# Binding a strand edge on a Ruminiclostridium phosphoesterase

The edge of a β-sheet poses a mixed chemical problem. Its backbone offers hydrogen bonds in fixed directions, while the side chains around it combine greasy patches with charges that water already satisfies. The target here, a phosphoesterase from Ruminiclostridium, presents such a surface to a 63-residue minibinder.

Target sequence: MKVLVMSDTHGYIFNAKEALDRHPEVEMVLHLGDYCRDASQLSQLYPDKKFEYVYGNCDIGVGTISADKTIEIDGVTIFMTHGHKYSVKWDYNRILSKAKAENASVILFGHTHVAVIDNVDNKLVINPGSMSESRSSKSESYVIMEVAGGKVNADIYYV

Starting binder: MRLRVDTDAMTEDDKRRLREVRREMLRYPGGDPARGSLFYRRRTLRLVEEGRFSSAVRFEPDQ

Co-folded model of the target and the binder:
């Protein structure tokens, strides 16, 4: 299964739409917040794709939308969060502890606007970066995960 | 260009080098997220070009 991971769209869905159009094989979209309403809007534009999203620190009026979600894709347990509640700008200690409690082997977080793929305590730790940065800076990014047979491969795409 | 990681094929050296790139990025005095993303990408690319990663961590052309 191919999964598009994005975060921090901040009201600008153009890059997200371009990414979805570029990757028609993507079956699921994981949006890590800021703004979760952007994910809701994209879900209406791409009704054939499954969307999961969480709220970020700039989301208001979130209703029943969760701060965190744990999902399973093809035998892989994934913990997704915006990360603002776990001090992710300083270290991974709190998100690693939470992922252990959820039996997750993959952690997806946003908030820092910095794309990374890391491995800490035998867990895959991914930030897709931000889709809202100025195009002139060329710092916008997203991640495609390929999840199959209990394995994950990941690509950071730079916009 | 995209950064590709085959996570099951990563060596312990690959994992350590990725953690080191992140630590170097955090020491960068700018603090700007755009500069952090550019630093991570450029530093990782340089290490790939120098042969410091296994084939599990590589840059590929956009297709």
């Amino acid at each position: 299964m191919k999964v598009l991971v994005m975060s921090d769209t901040h009201g600008y869905i153009f890059n997200a739409k371009e990414a979805l159009d570029r990757h028609p094989e993507v079956e699921m979209v994981l949006h890590l917040g800021d703004y979760c309403r952007d994910a809701s809007q994209l879900s209406q534009l791409y009704p054939d794709k499954k969307f999961e999203y969480v709220y970020g620190n700039c989301d208001i009026g979130v209703g029943t939308i969760s701060a965190d979600k744990t999902i399973e894709i093809d035998g892989v347990t994934i913990f997704m969060t915006h990360g603002h509640k776990y001090s992710v700008k300083w270290d991974y200690n709190r998100i690693l502890s939470k992922a252990k409690a959820e039996n997750a082997s993959v952690i997806l977080f946003g908030h820092t606007h910095v794309a990374v793929i890391d491995n800490v305590d035998n867990k895959l730790v991914i930030n897709p970066g931000s889709m809202s940065e100025s195009r002139s800076s060329k710092s916008e990014s997203y991640v495609i995960m390929e999840v199959a047979g209990g394995k994950v491969n990941a690509d950071i795409y730079y916009v | 260009m995209r950064l590709r990681v085959d996570t099951d094929a990563m060596t312990e050296d690959d994992k350590r080098r990725l953690r080191e790139v992140r630590r170097e990025m955090l020491r960068y005095p700018g603090g700007d997220p755009a500069r952090g993303s550019l630093f991570y990408r450029r530093r990782t690319l340089r290490l790939v070009e120098e042969g410091r990663f296994s084939s599990a961590v590589r840059f590929e052309p956009d297709q």

All the complexes are computed models, and the binding outcomes are predictions drawn from them, not measurements. Each mutant is compared with its parent, the best design so far. Residues belong to the binder unless marked as the target's.

## The first strand and its neighbours

Problem: D6, on the first strand, rests against target N153. T7, in the loop after it, touches target L124 and V152 and hydrogen-bonds to the V152 backbone. Report the expected effect of D6V/T7V on binding.

Solution: Binding is likely far weaker than the parent's, and the mutant cannot be placed reliably on the target. Valine resembles threonine in shape but lacks its hydroxyl, and it also removes the charge at position 6. Neither mutation can be blamed alone.

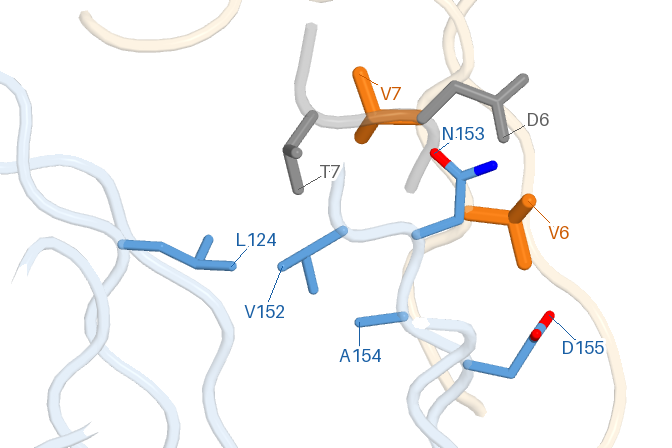
D6V/T7V overlaid on the parent's pose near target L124, V152 and N153, with old side chains gray, new ones orange and target residues blue. In every panel, a dashed line is a polar contact in that particular model; the text counts only contacts that most of the models share.

Problem: M1, at the start of the chain, only grazes target Y158. True or false: M1W is predicted to weaken binding.

Solution: True, and by a wide margin. Tryptophan also only grazes target Y158, so the contacts do not explain the loss.

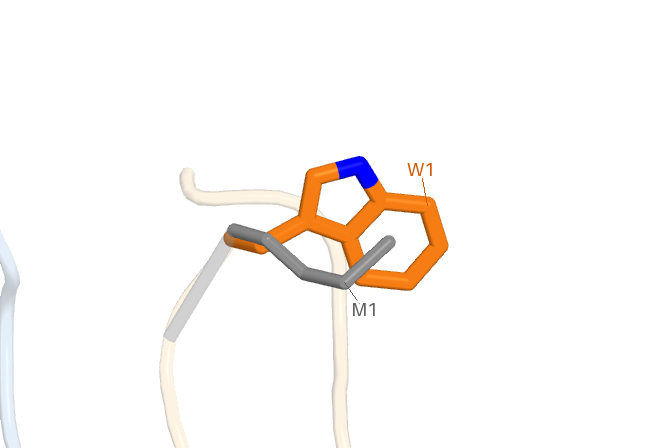
M1W, with no target residue close enough to draw.

Problem: M1 grazes target Y158, and R4 forms a salt bridge with target D155. On the first helix, R22 contacts and hydrogen-bonds to target Y92; on the second, Y40 lies against target V116 and bonds to the I117 backbone. Does M1A/R4K/R22V/Y40F sacrifice predicted binding strength?

Solution: Yes, a great deal. A1 still grazes the target and K4 keeps the salt bridge. V22 touches target Y92 and D118, and F40 touches target V116 and I117, but neither side chain can hydrogen-bond. S37 also loses its bond to the target H113 backbone. The added packing may be poor compensation for these polar links.

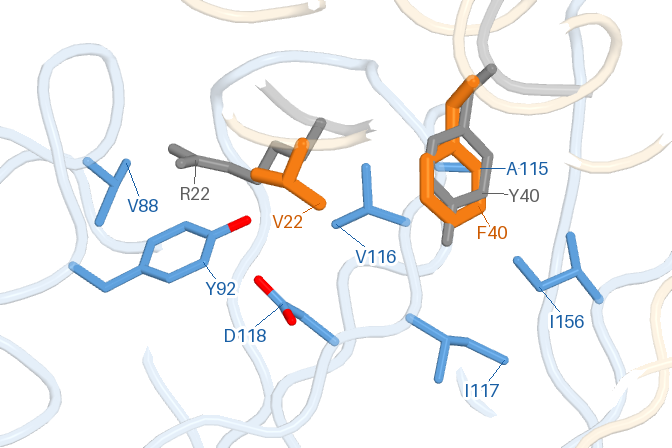
R22V and Y40F near target Y92, V116, I117 and D118.

## The second helix and the loop after the strand

Problem: G36, in the second helix, makes only glancing contact with target V114. Report the expected effect of G36Q.

Solution: Binding likely improves, and this mutant becomes the parent. Q36 now lies against target V114. Its methylene groups probably cover a greasy surface that glycine leaves open, and glutamine also suits a helix better.

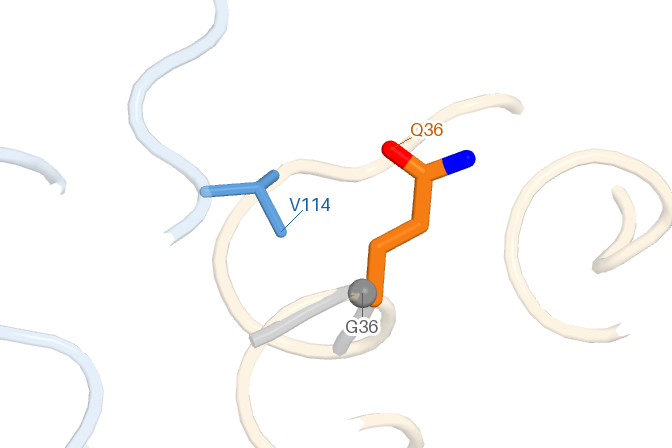
G36Q beside target V114.

Problem: T7 touches target L124 and V152, with hydrogen bonds to target V152 and N153. A9, in the same loop, has no steady contact. True or false: T7A/A9E is predicted to weaken binding.

Solution: False. Predicted binding strengthens, and both mutations are carried forward. A7 keeps the packing and pairs backbone to backbone with target V152, while E9 just reaches target K151. D8 gains a hydrogen bond to the target V152 backbone, and R2 gains one to target Y157. A smaller side chain may let the loop settle closer, and glutamate may favor the nearby lysine, but their contributions cannot be separated.

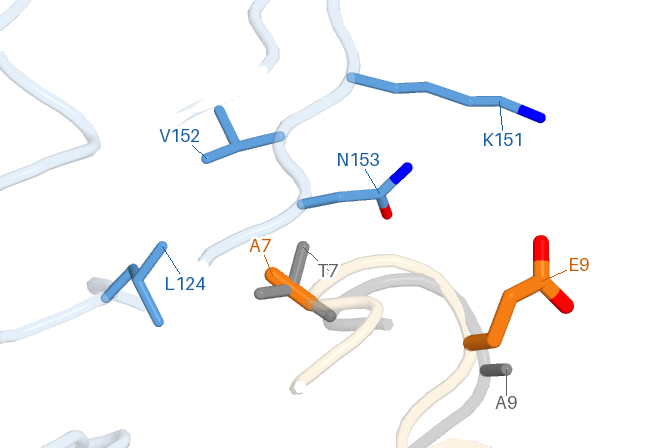
T7A/A9E near target L124, K151, V152 and N153.

Problem: The loop residue D8 lies against target K151 and hydrogen-bonds to the target V152 backbone. Does D8V sacrifice predicted binding strength?

Solution: Yes, it does. V8 still touches target K151, but the hydrogen bond disappears and A7 loses its packing with target V152. A polar side chain here probably helps hold the loop against the strand.

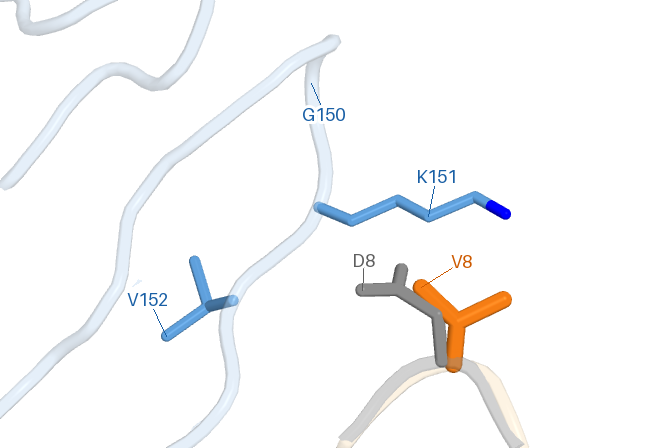
D8V beside target G150, K151 and V152.

Problem: D8 still has its contact with target K151 and its bond to target V152. Report the expected effect of D8N.

Solution: Binding is likely comparable, and the parent stays. N8 preserves both interactions. Taken with the valine result, this suggests that hydrogen bonding or shape matters more here than negative charge.

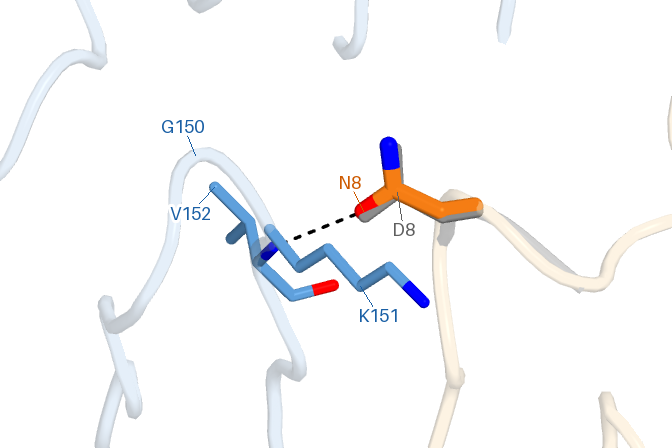
D8N beside target G150, K151 and V152.

## The paired strand and the helical face

Problem: L3, on the first strand, pairs its backbone with target I156 and leans on that residue. True or false: L3A is predicted to weaken binding.

Solution: True. The predicted loss is large, and no dependable bound arrangement emerges. Alanine has the same backbone groups, so the leucine side chain probably matters, either by covering the isoleucine or by supporting the binder's own strand.

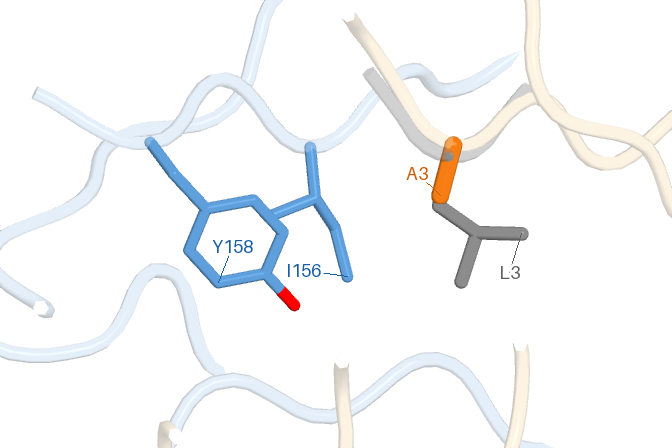
L3A near target I156 and Y158.

Problem: L18, on the first helix, brushes target I117 and D118. R22 bonds to target Y92, Q36 covers target V114, and Y40 touches target V116 and bonds to the I117 backbone. Does L18Y/R22K/Q36F/Y40F sacrifice predicted binding strength?

Solution: Yes, severely, and the mutant's position on the target is uncertain. New aromatic bulk could crowd the helices, while the changes at 22 and 40 alter or remove hydrogen-bond donors. No single cause is isolated.

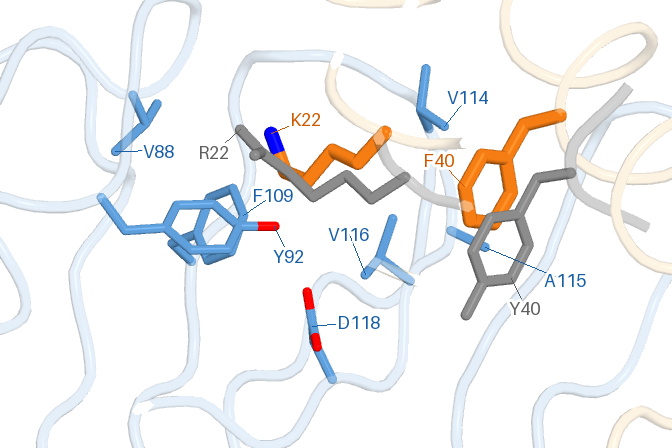
R22K and Y40F near target Y92, V114, V116 and D118.

Problem: On the first strand, R2 and R4 both form salt bridges with target D155. R2 also bonds to target Y157, and R4 touches target N153. Report the expected effect of R2F/R4S.

Solution: Binding is likely much impaired. F2 keeps contact with target D155 and Y157, while S4 hydrogen-bonds to target N153 and D155. V5 gains a backbone bond to target N153 as D6 loses contact with it. The salt bridges are gone, and neutral contacts seem a poor substitute beside this aspartate.

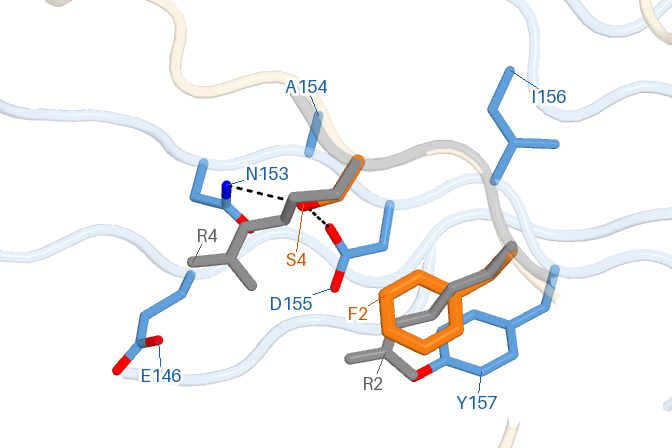
R2F/R4S near target N153, D155 and Y157.

Problem: A34, in the second helix, skims target S139. True or false: A34S is predicted to weaken binding.

Solution: False; predicted binding barely shifts, and the mutation is not kept. S34 hydrogen-bonds to target S137 and S139. These loop serines can presumably bond to water just as well, leaving little net gain.

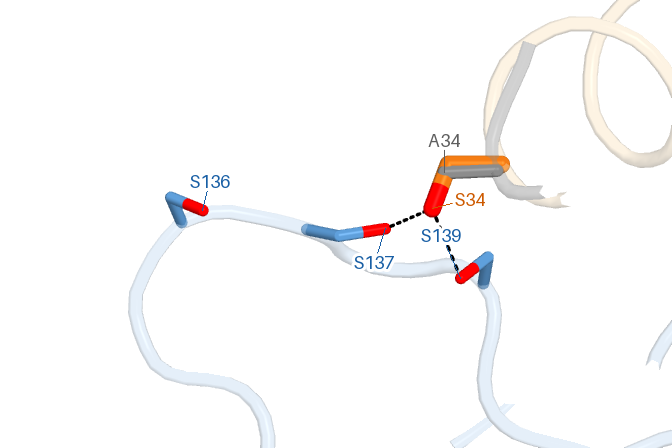
A34S beside target S136, S137 and S139.

Problem: V5, on the first strand, touches target I117 and pairs with the target A154 backbone. R22 bonds to target Y92, A34 skims target S139, and Q36 covers target V114. Does V5T/R22H/A34Q/Q36F sacrifice predicted binding strength?

Solution: Yes, heavily, with no trustworthy placement on the target. Threonine brings a hydroxyl to a greasy contact, and histidine lacks arginine's reach. Either might hurt, as might the larger residues on the second helix.

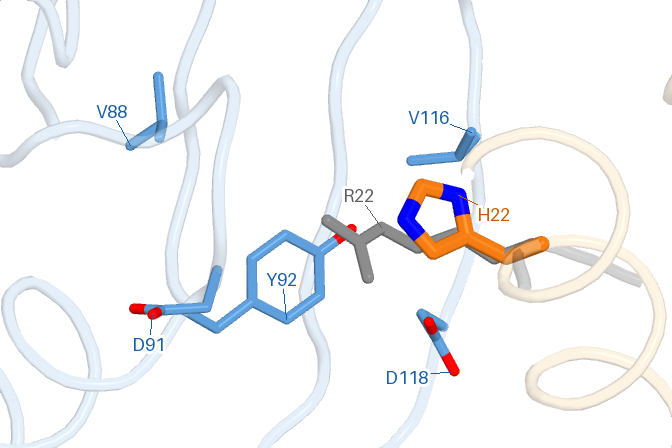
R22H overlaid on the parent's pose near target V88, Y92 and D118.

Problem: D8 bonds to the target V152 backbone, L18 brushes target I117 and D118, and R22 bonds to target Y92. P33, on the second helix, rests on target H113. Report the expected effect of D8Y/L18I/R22P/P33W.

Solution: Binding is likely far poorer, and the model finds no convincing fit. Proline within the first helix is a plausible culprit because it interrupts helical hydrogen bonding, though the other mutations may contribute.

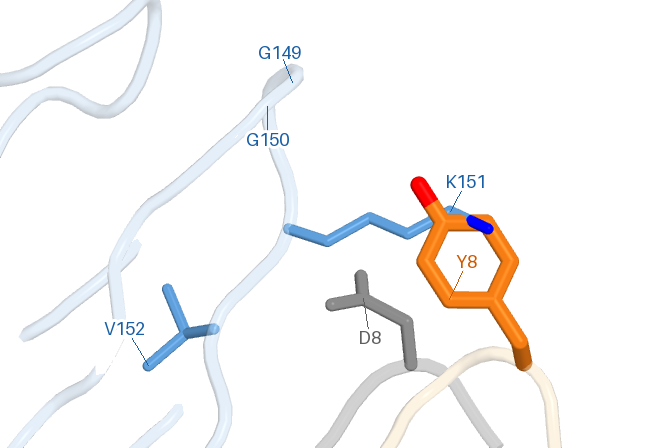
D8Y overlaid on the parent's pose near target G150, K151 and V152.

## The strand, the tail and the flanking contacts

Problem: L3 pairs with and leans on target I156. D62, in the binder's tail, forms a salt bridge with the target's own R22. True or false: L3V/D62E is predicted to weaken binding.

Solution: True, greatly so. Yet V3 keeps the pairing and packing, and E62 keeps the salt bridge while adding contact with target Y157. The contacts offer no clear explanation, although a need for leucine's length would agree with L3A.

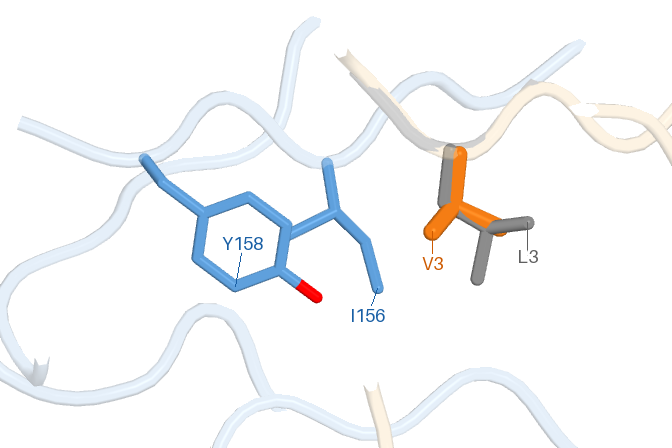
L3V near target I156 and Y158.

Problem: M1 grazes target Y158. On the first helix, K15 touches target N119, while R19 bonds to that residue's backbone and touches target V120. S37, on the second helix, skims target H113, V114, A115 and S139. Does M1L/K15D/R19K/S37Q sacrifice predicted binding strength?

Solution: Yes, substantially. D15 bonds to target N119, and Q37 bonds to target S141 and the A115 backbone while touching target Y158. However, L1 still only grazes the target, and K19 merely brushes target D118. R2 loses its bond to target Y157, and A7 its packing with target V152. The new bonds may come at the cost of fit elsewhere.

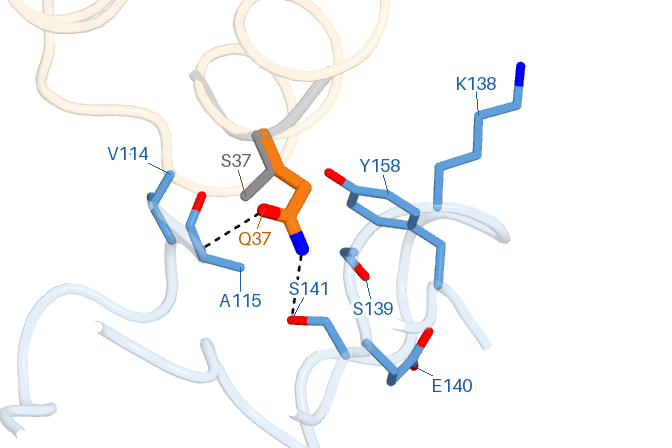
S37Q near target A115, S141 and Y158.

Problem: V5 touches target I117 and pairs with target A154, while D62 bridges to target R22. Report the expected effect of V5S/D62E.

Solution: Binding is likely greatly reduced, and the bound arrangement is unresolved. Serine gives up valine's greasy bulk and strand preference. D62E also appears with L3V in another poor mutant, however, so it could share the blame.

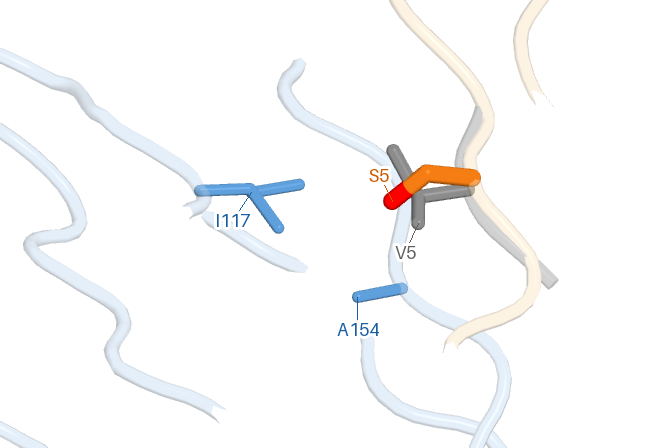
V5S overlaid on the parent's pose beside target I117 and A154.

Problem: A7 sits against target L124 and V152, and the loop residue M10 touches target N119. Y40 bonds to the target I117 backbone, and its neighbour R41 lies on target Y158. True or false: A7I/M10E/Y40F/R41E is predicted to weaken binding.

Solution: True, by a large margin, and the mutant has no reliable placement. Isoleucine may crowd position 7, phenylalanine removes a hydroxyl, and the glutamates change the local charge. Their separate effects are unknown.

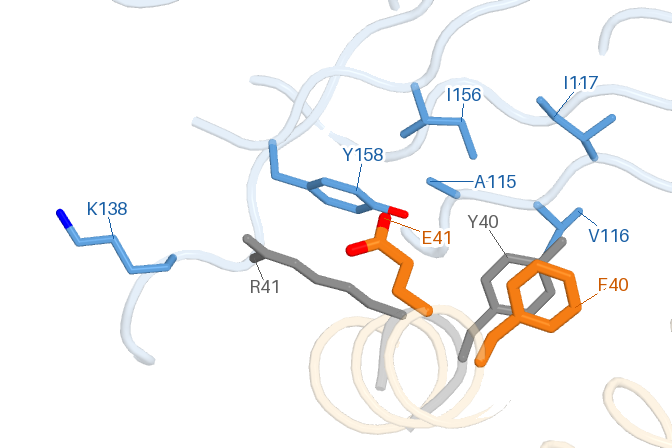
Y40F and R41E overlaid on the parent's pose near target V116, I117 and Y158.

Problem: V5 touches target I117 and pairs with target A154, while S37 skims target H113, V114, A115 and S139. Does V5M/S37T sacrifice predicted binding strength?

Solution: Yes, the expected drop is large. M5 keeps valine's contacts and T37 settles against target S139 and Y158, but R2 loses its bond to target Y157. Extra bulk at either position may shift the fit, though these contacts hardly account for so large a loss.

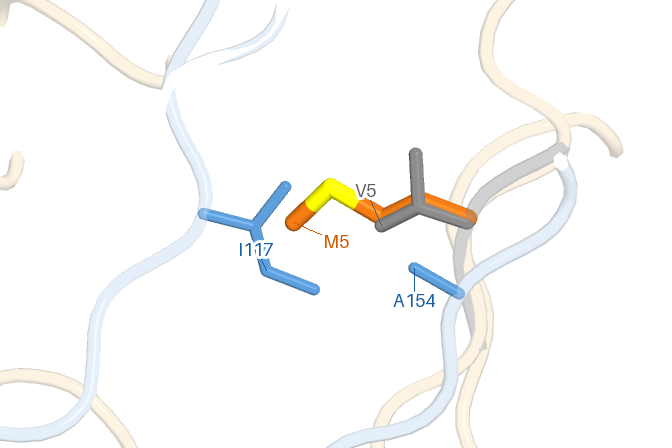
V5M beside target I117 and A154.

Problem: R19 bonds to the target N119 backbone and touches target V120. L26 and P29, further along the first helix, have no steady contact, and F59, on the second strand, grazes target Y158. Report the expected effect of R19S/L26Q/P29A/F59W.

Solution: Binding likely improves, and all four mutations are kept. S19 bonds to target D118 and the N119 backbone, and W59 lies against target Y158. Q26 brushes target V88 and Y92, while A29 has no steady contact. R22 trades its hydrogen bond to target Y92 for a salt bridge with target D118 and contact with target V116; R2 loses its bond to target Y157. Serine may make room for this rearrangement, and tryptophan offers a broader ring, but the credit belongs to the group.

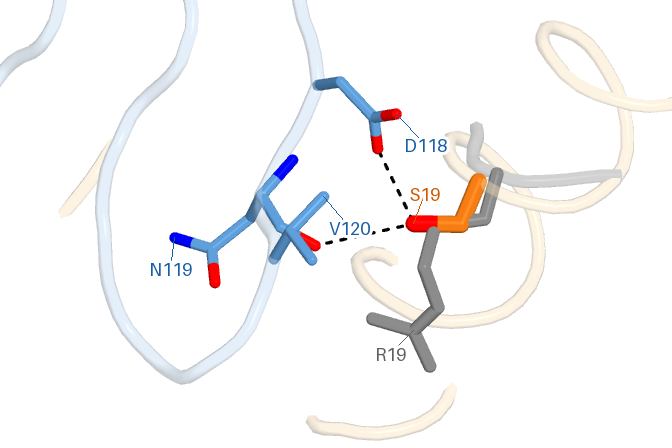
R19S beside target D118, N119 and V120.

## What this target wants

The best design carries T7A/A9E/R19S/L26Q/P29A/G36Q/F59W. Its modelled interface is confident, and it is predicted to bind far better than the starting binder.

Final binder: MRLRVDADEMTEDDKRRLSEVRREMQRYAGGDPARQSLFYRRRTLRLVEEGRFSSAVRWEPDQ

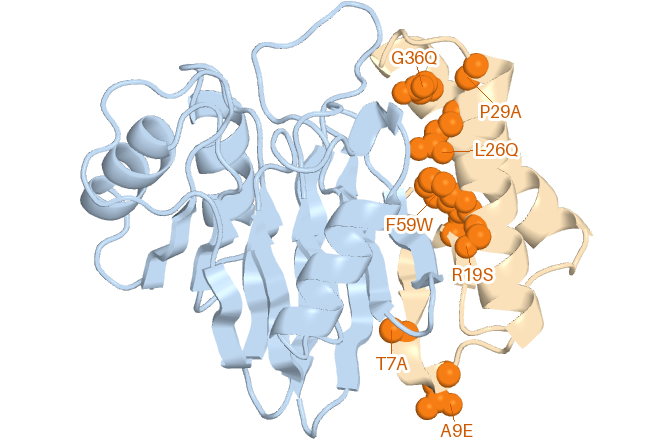
The final complex, with the target pale blue, the binder pale orange and the side chains that differ from the start shown as orange spheres.

The predictions favor a strand whose backbone pairs with target I156, A154 and V152. L3 and V5 supply greasy contacts with target I156 and I117, while R2 and R4 supply positive charge at target D155. The following loop does well with small A7, aspartate or asparagine at 8, and E9, which forms a salt bridge with target K151 in the final model.

On the helices, they favor S19 and R22 around target D118, Q36 over target V114, and Y40 bonded to the target I117 backbone. R41 and W59 cover target Y158, and D62 pairs with target R22. Many of these preferences rest on mutations made together.

The clearest things to avoid are alanine at 3, valine at 8 and tryptophan at 1. Removing the strand's positive charges, replacing V5 or R22, and dropping the Y40 hydroxyl also accompany large predicted losses, though never in isolation. An extra hydrogen bond at the rim, as with A34S, need not improve predicted binding.